Mutating a minibinder against a ParB-like nuclease domain-containing protein

The target is a ParB-like nuclease domain-containing protein from Flavobacteriaceae.

Target sequence: MQEIDLPTVQKLLNSNELELTSTQKALCLPILQRIYKKMKLGIQFDGVKVKNSRIVDGHHRYICAQLAGVKIEYMEWEIAKGTPDHEWSKMNIVEEDYEDSDQIKEHHKRDAEINGVDESIFKDL

Starting binder sequence: NERLERLKAAVRDISSPENVEILKRYIEAQAGLFDVKELKLINRNGDTFVFKVRLESGKVYAVTIELEPDSVIVTRLH

The predicted pose of the binder on its target:
Amino acid sequence: MQEIDLPTVQKLLNSNELELTSTQKALCLPILQRIYKKMKLGIQFDGVKVKNSRIVDGHHRYICAQLAGVKIEYMEWEIAKGTPDHEWSKMNIVEEDYEDSDQIKEHHKRDAEINGVDESIFKDL
Amino acid sequence: NERLERLKAAVRDISSPENVEILKRYIEAQAGLFDVKELKLINRNGDTFVFKVRLESGKVYAVTIELEPDSVIVTRLH
Repeated sequence: MQEIDLPTVQKLLNSNELELTSTQKALCLPILQRIYKKMKLGIQFDGVKVKNSRIVDGHHRYICAQLAGVKIEYMEWEIAKGTPDHEWSKMNIVEEDYEDSDQIKEHHKRDAEINGVDESIFKDL
Repeated sequence: NERLERLKAAVRDISSPENVEILKRYIEAQAGLFDVKELKLINRNGDTFVFKVRLESGKVYAVTIELEPDSVIVTRLH
């Protein structure tokens, strides 16, 4: 499976194809890569939490759904006053993986449990 | 204004233990995190900083910190 790379992510962020807008200024490339691979394996994720077309929670899975060409649900949510808007084209893409092995294992276990699959499906992630 | 500038200085330079403590307390209050053990700068673009935040529990988060003329804005990545 080909891994998504920085140029591919940046191309999407510079496009006019994104319906929702961001309320955060950074994305983590290794996290995007893991979620993308899970989506290509057919793993379903929680819906993106949205208010007035602004993402409250779920930036990584939103972007990955676009890259993978899969459907993701939107959930109506509330947004704190003063929450900033950020342009996708000015997003800081962090290449350092801040999640450690224990957190990655925890995500694998939770994602597998919710989807009714054995977490061994994520062996090569 | 002096307190704000001291906070901005702490964001810009976490090699100082005093600055680390200032930044830890601000992140805890603004991001709703508790018992921050370690901070590491993992990305910077101008006056936008991304910090890895490790809690005493071992859990790790990332926060963005934006330095504005009249504020310091902390956002936890989700």

Every structure and effect described here comes from a computer prediction of the interface, not from measurement.

The first variant carries p.Glu66Asp, in the binder's third strand, and is predicted to weaken binding. Glu66 hydrogen bonds to target His86, whereas the shorter Asp66 lies against target Lys25 and forms a salt bridge with it. The new charge pair apparently does not make up for the lost reach, and the starting design remains the parent sequence.

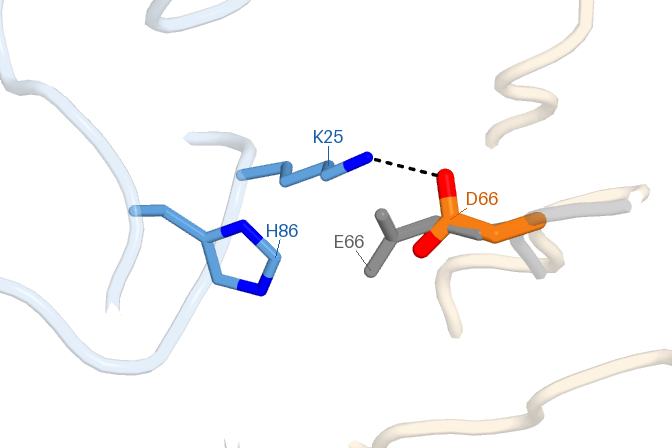
The p.Glu66Asp site, with the old side chain in gray, the new one in orange, and target Lys25 and His86 in blue. Each close-up shows one of several predicted models, with close polar atoms joined by dashes; the text counts only contacts that most of the models share.

With p.Leu77Gln, in the binder's terminal loop, computed binding goes down sharply. Leu77 rests against target Gln24 and Ala26, and a polar amide may suit that spot less well than a hydrocarbon. The variant cannot be placed reliably on the target, so its contacts are unknown.

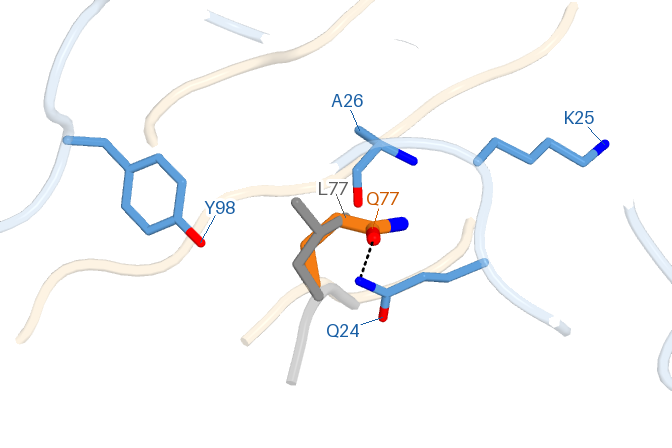
The p.Leu77Gln site with target Gln24, Lys25, Ala26 and Tyr98.

At the binder's last residue, p.His78Arg is predicted to strengthen binding greatly. His78 touches target Asp57 and hydrogen bonds through its backbone to target Gln24. Arg78 keeps both contacts and adds backbone hydrogen bonds with target Gly58 and His59. A long, positive side chain beside the acidic Asp57 plausibly helps the chain end settle where its backbone can pair with the target. This variant becomes the parent sequence.

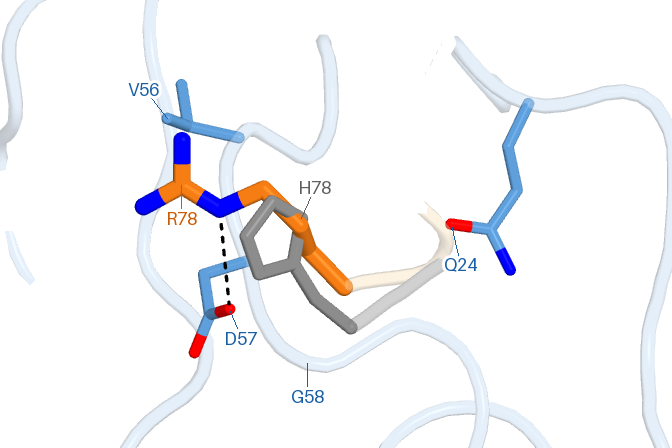
The p.His78Arg site with target Gln24, Val56, Asp57 and Gly58.

Combining p.Ile42Leu and p.Arg78Lys gives a poorer predicted binder. In the first strand, Leu42 covers target Val94, Glu96 and Tyr98 just as isoleucine does. Lys78 retains the arginine's contacts, and binder Glu66 gains a salt bridge to target Lys25. The contacts do not explain the decline, and this pair alone cannot show which mutation causes it.

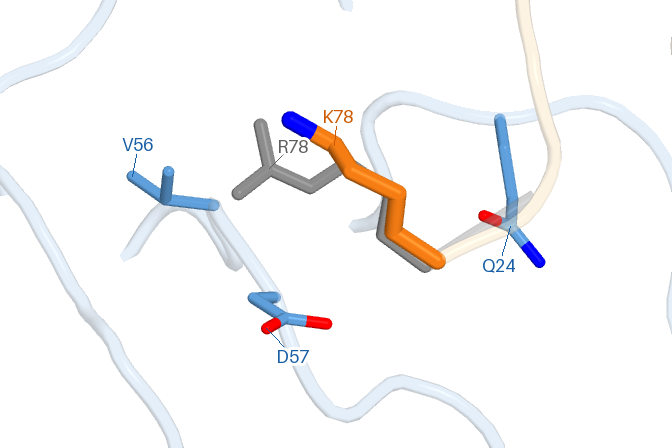
The p.Arg78Lys site with target Gln24, Val56 and Asp57.

Computed binding holds about steady with p.Tyr61Glu. Both tyrosine and glutamate at this third-strand position only graze target Tyr98, which may be why trading an aromatic ring for a charge matters so little. The mutation is not kept.

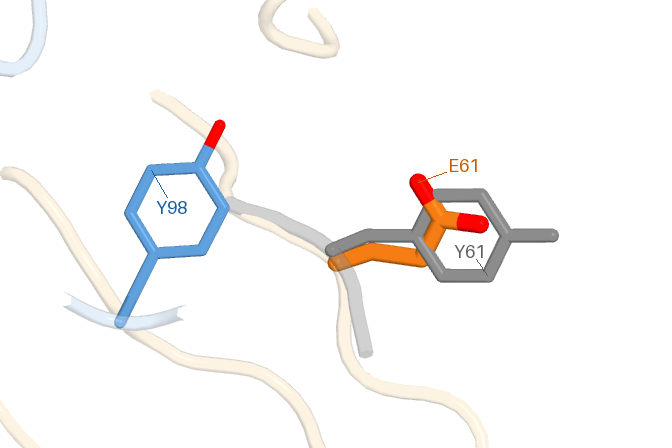
The p.Tyr61Glu site with target Tyr98.

Together, p.Arg54Lys and p.Arg78His are predicted to destabilize the complex considerably. Arg54, in the binder's second strand, forms a salt bridge with target Asp100, while Lys54 finds no lasting partner despite having the same charge. His78 gives up the backbone-to-backbone pairing with target Gly58 and His59, and binder Asn45 loses its hydrogen bond to target Asn92. Either mutation could contribute.

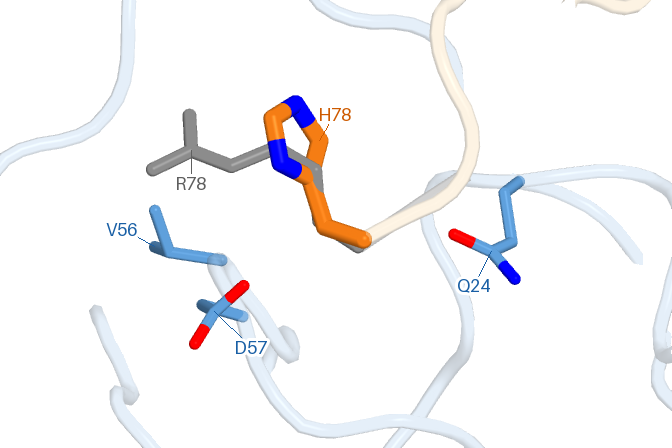
The p.Arg78His site with target Gln24, Val56 and Asp57.

The pair p.Ser16Thr and p.Lys24Ala leaves predicted binding essentially unchanged. Binder position 16 lies in a loop and position 24 in the second helix, and neither engages the target consistently before or after mutation. The parent sequence stays as it is.

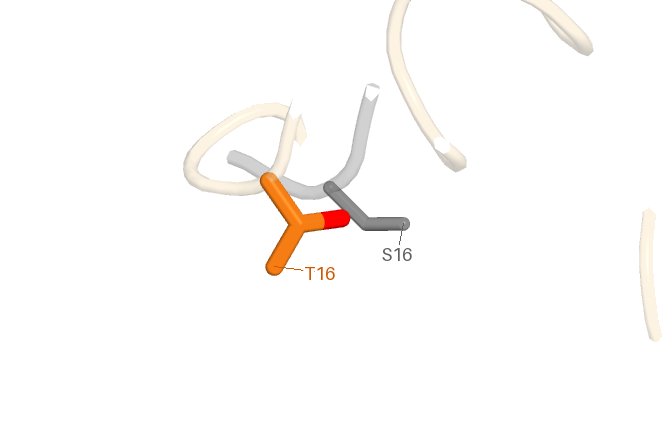
The p.Ser16Thr site, with no target residue near enough to draw.

A variant with p.Asn45Leu and p.Arg78His is a much poorer predicted binder. Leu45, in the first strand, still touches target Asn92 but lacks the amide that hydrogen bonds to it. His78 makes a hydrogen bond to target Asp57, yet loses the backbone links to target Gly58 and His59. The effects are not separated, though the result fits the earlier advantage of arginine over histidine.

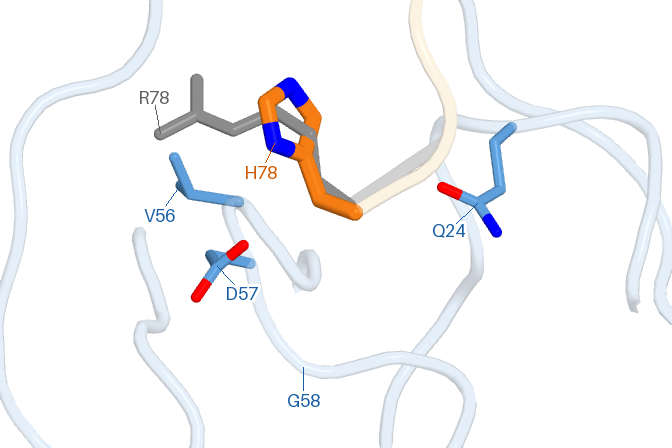
The p.Arg78His site with target Gln24, Val56, Asp57 and Gly58.

Introducing p.Tyr61Glu with p.Thr64Glu is predicted to diminish binding markedly. Binder position 61 again only brushes target Tyr98. On the same strand, Thr64 scarcely reaches target Ala26, whereas Glu64 lies along target Lys25 and hydrogen bonds to its backbone. Binder Glu66 gains a salt bridge to that lysine, and binder Asn45 loses its bond to target Asn92. Since p.Tyr61Glu alone is neutral, suspicion falls on Glu64 or on the two glutamates in combination.

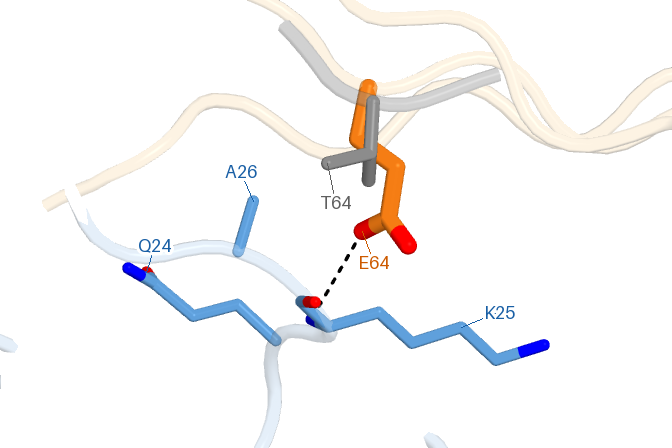
The p.Thr64Glu site with target Gln24, Lys25 and Ala26.

Computed binding goes down steeply with p.Ile42Thr and p.Leu77Phe. The binder adopts a different pose, in which the smaller, more polar Thr42 has none of isoleucine's hold on target Val94, Glu96 and Tyr98. Phe77 meets target Ile31, His60 and Tyr98 in place of Gln24 and Ala26. One or both of the original aliphatic side chains probably help set the binder's orientation.

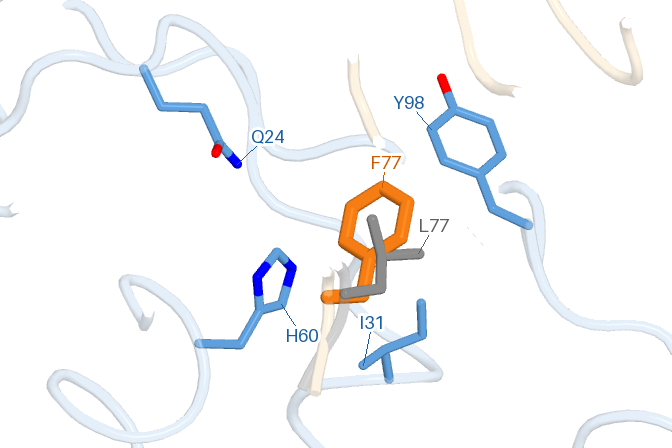
The p.Leu77Phe site, with the old binder laid onto the new pose, beside target Gln24, Ile31, His60 and Tyr98.

In the binder's first helix, p.Arg3Tyr makes no appreciable difference to predicted binding. Neither side chain stays in contact with the target, so the aromatic ring seems to have nothing to engage. It is not carried forward.

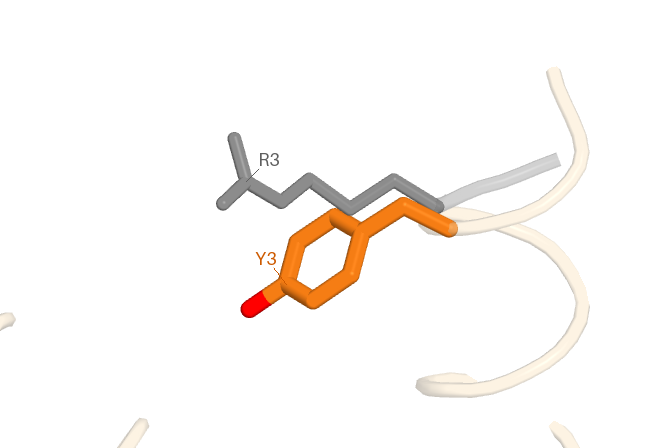
The p.Arg3Tyr site, with no target residue near enough to draw.

The second-strand mutation p.Lys52Ile is predicted to weaken binding substantially. Both residues lean on target Tyr98, but other contacts shift: binder Val60 parts from that tyrosine, binder Asn45 loses its bond to target Asn92, and binder Glu66 pairs with target Lys25. Acidic target residues surround Tyr98, so a flexible, positive lysine may fit here better than a branched, neutral isoleucine.

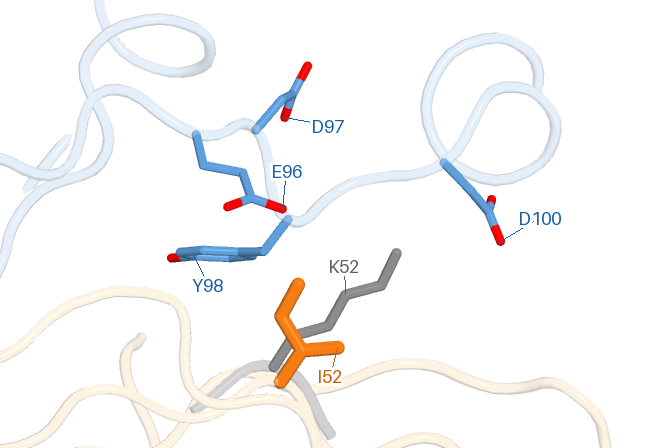
The p.Lys52Ile site with target Glu96, Asp97, Tyr98 and Asp100.

On the same strand, p.Val50Ile is predicted to destabilize the complex. Val50 touches target Val94, and the larger Ile50 also reaches target Ala26 and Asn92. Binder Glu66 gains its salt bridge to target Lys25, but binder Asn43 loses its hydrogen bond to target Asn92. The added bulk may crowd that polar contact, a reminder that touching more of the target need not help.

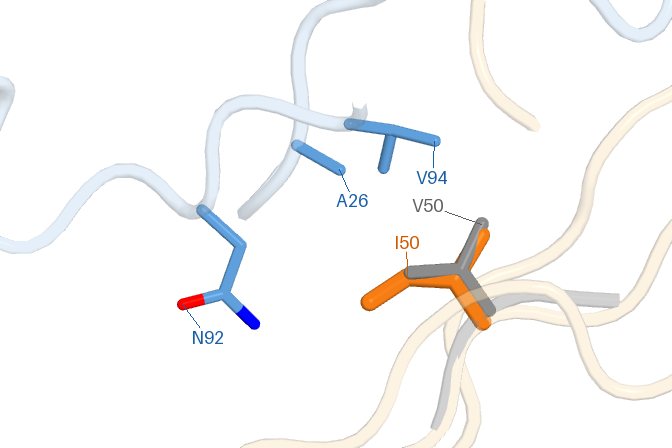
The p.Val50Ile site with target Ala26, Asn92 and Val94.

With p.Phe49Tyr and p.Arg78Lys, computed binding stays level. Binder position 49, in the second strand, has no persistent target contact with either ring, and Lys78 reproduces the arginine's contacts with target Gln24, Asp57, Gly58 and His59. Lysine thus looks acceptable here, which suggests that p.Ile42Leu is the liability in the earlier pairing with p.Arg78Lys. The parent sequence keeps Phe49 and Arg78.

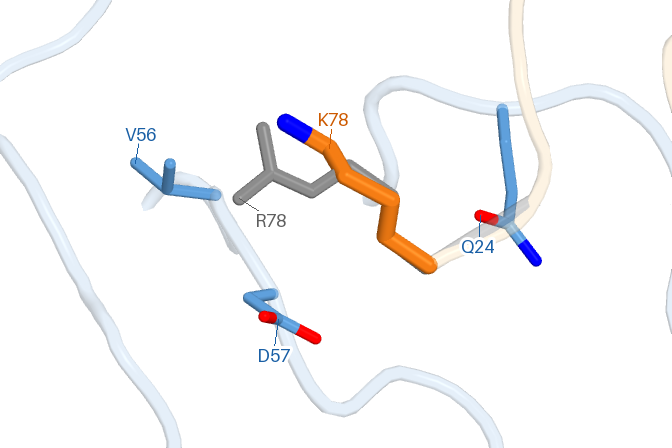
The p.Arg78Lys site beside target Gln24, Val56 and Asp57.

The combination of p.Thr48Leu and p.Thr64Asp is predicted to boost binding. In the second strand, Leu48 keeps threonine's contact with target Lys25 and extends to target Asn92. Asp64 replaces a glancing touch on target Ala26 with close contact to Lys25, forming a salt bridge to its side chain and a hydrogen bond to its backbone. Binder Glu66 also pairs with this lysine, while binder Asn45 loses its bond to target Asn92.

Those last two shifts also occur in poorer variants, so they are unlikely to decide the outcome. Aspartate may fit position 64 better than the longer glutamate, or Leu48 may supply the gain, since neither is tested alone. Both mutations enter the parent sequence.

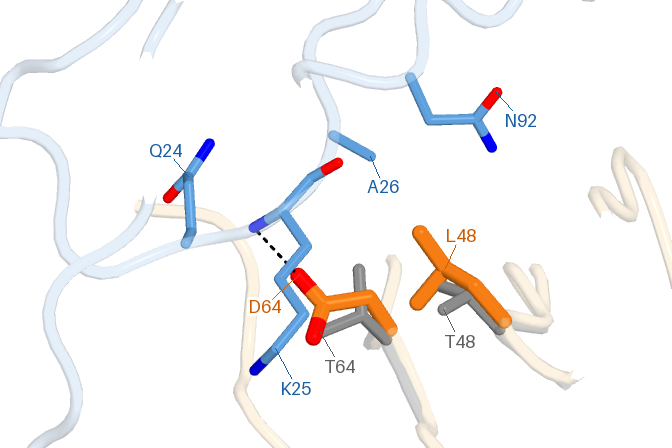
The p.Thr64Asp and p.Thr48Leu sites with target Gln24, Lys25, Ala26 and Asn92.

Against this new parent sequence, p.Arg44Lys is a comparable predicted binder and is not retained. Although position 44 lies between interface residues of the binder's first strand, neither side chain holds on to the target, and the charge is conserved.

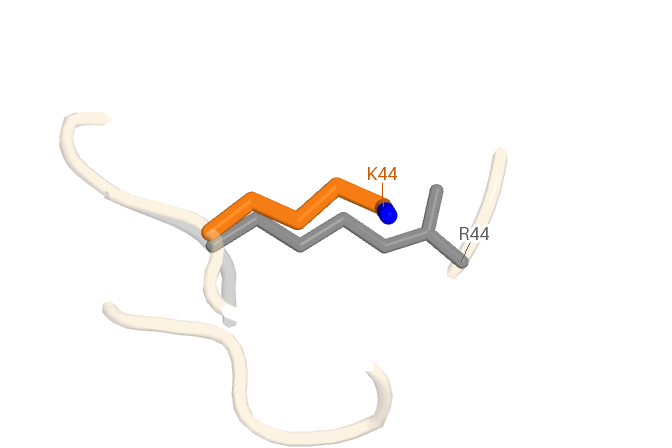
The p.Arg44Lys site, with no target residue near enough to draw.

Pairing p.Lys52Glu with p.Val60Met is predicted to diminish binding severely. In the parent sequence, Lys52 and the third-strand Val60 both sit against target Tyr98, and Val60 also touches target Gln103 and bonds to it through its own backbone. The variant yields no dependable arrangement from which to read contacts. Repulsion between Glu52 and the target's acidic stretch is plausible, as is crowding by methionine.

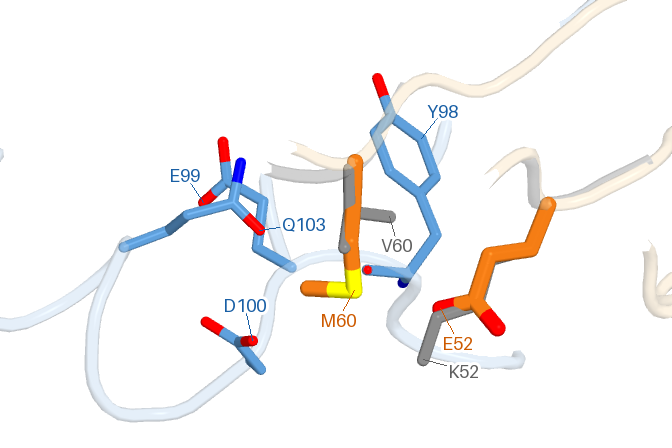
The p.Val60Met and p.Lys52Glu sites, with the variant laid onto the earlier design's pose, beside target Tyr98, Glu99, Asp100 and Gln103.

With p.Asn45Asp and p.Asp64Pro, computed binding goes down by a wide margin. Binder position 45 only skims target Asn92 in either form. Pro64 loses all of the aspartate's contacts with target Lys25 and merely grazes target Ala26, while binder Thr75 comes away from target Gln24. Proline removes the charge and tends to distort strands, making it the likelier cause, though its effect is not isolated.

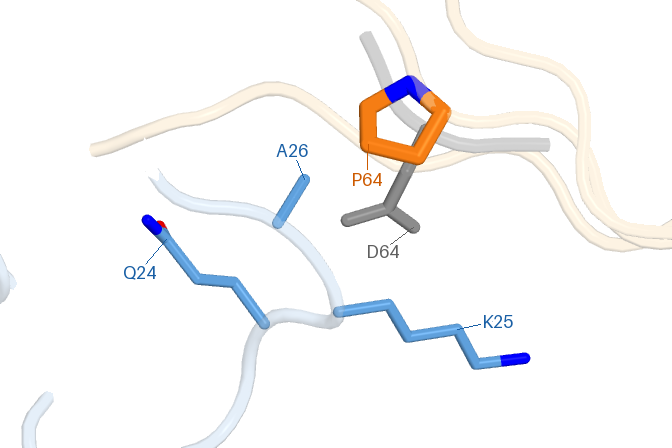
The p.Asp64Pro site with target Gln24, Lys25 and Ala26.

The best design overall carries p.Thr48Leu, p.Thr64Asp and p.His78Arg. It is a far better predicted binder than the starting design, and its interface is modelled with confidence. In this complex, binder Arg78 also forms a salt bridge with target Asp57 and a hydrogen bond to the backbone of target Val56.

Final binder sequence: NERLERLKAAVRDISSPENVEILKRYIEAQAGLFDVKELKLINRNGDLFVFKVRLESGKVYAVDIELEPDSVIVTRLR

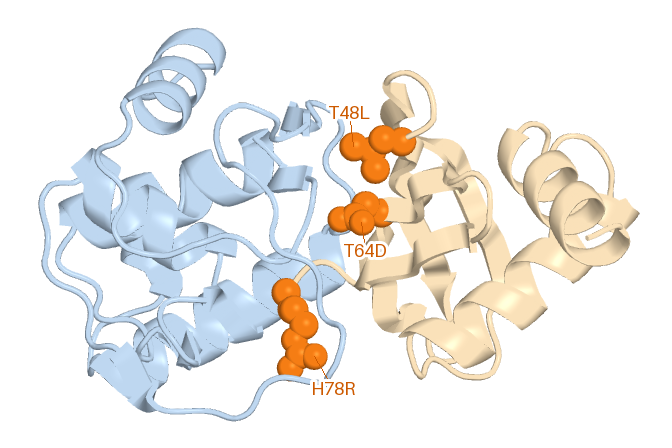
The whole final complex, with the target in pale blue, the binder in pale orange, and side chains that differ from the start as orange spheres.

For this target, the predictions favor a binder that ends in a long, positive residue. Arginine at position 78, or apparently lysine, sits beside target Asp57 while its backbone pairs with target Gly58 and His59. Just before it, leucine is favored at position 77, against target Gln24 and Ala26. Around target Lys25, the preferred combination is the binder's hydrophobic Leu48 with the acidic Asp64 and Glu66.

Along the target's stretch from Asn92 to Gln103, the predictions favor keeping the binder's Ile42 and compact Val50 on target Val94, and Lys52 on target Tyr98. The best design also retains salt bridges from binder Lys40 and Arg54 to target Glu96 and Asp100, a hydrogen bond from binder Asn43 to target Asn92, and the binder's small Val60 and Ala62 against target Tyr98, although none of these is tested alone.

The predictions disfavor histidine at binder position 78, glutamine at 77, aspartate at 66, extra bulk at 50 and loss of the lysine at 52. On the less certain evidence of paired mutations, they also disfavor replacing Ile42 or placing glutamate or proline at 64. The mutations tried away from the interface bring no predicted gain.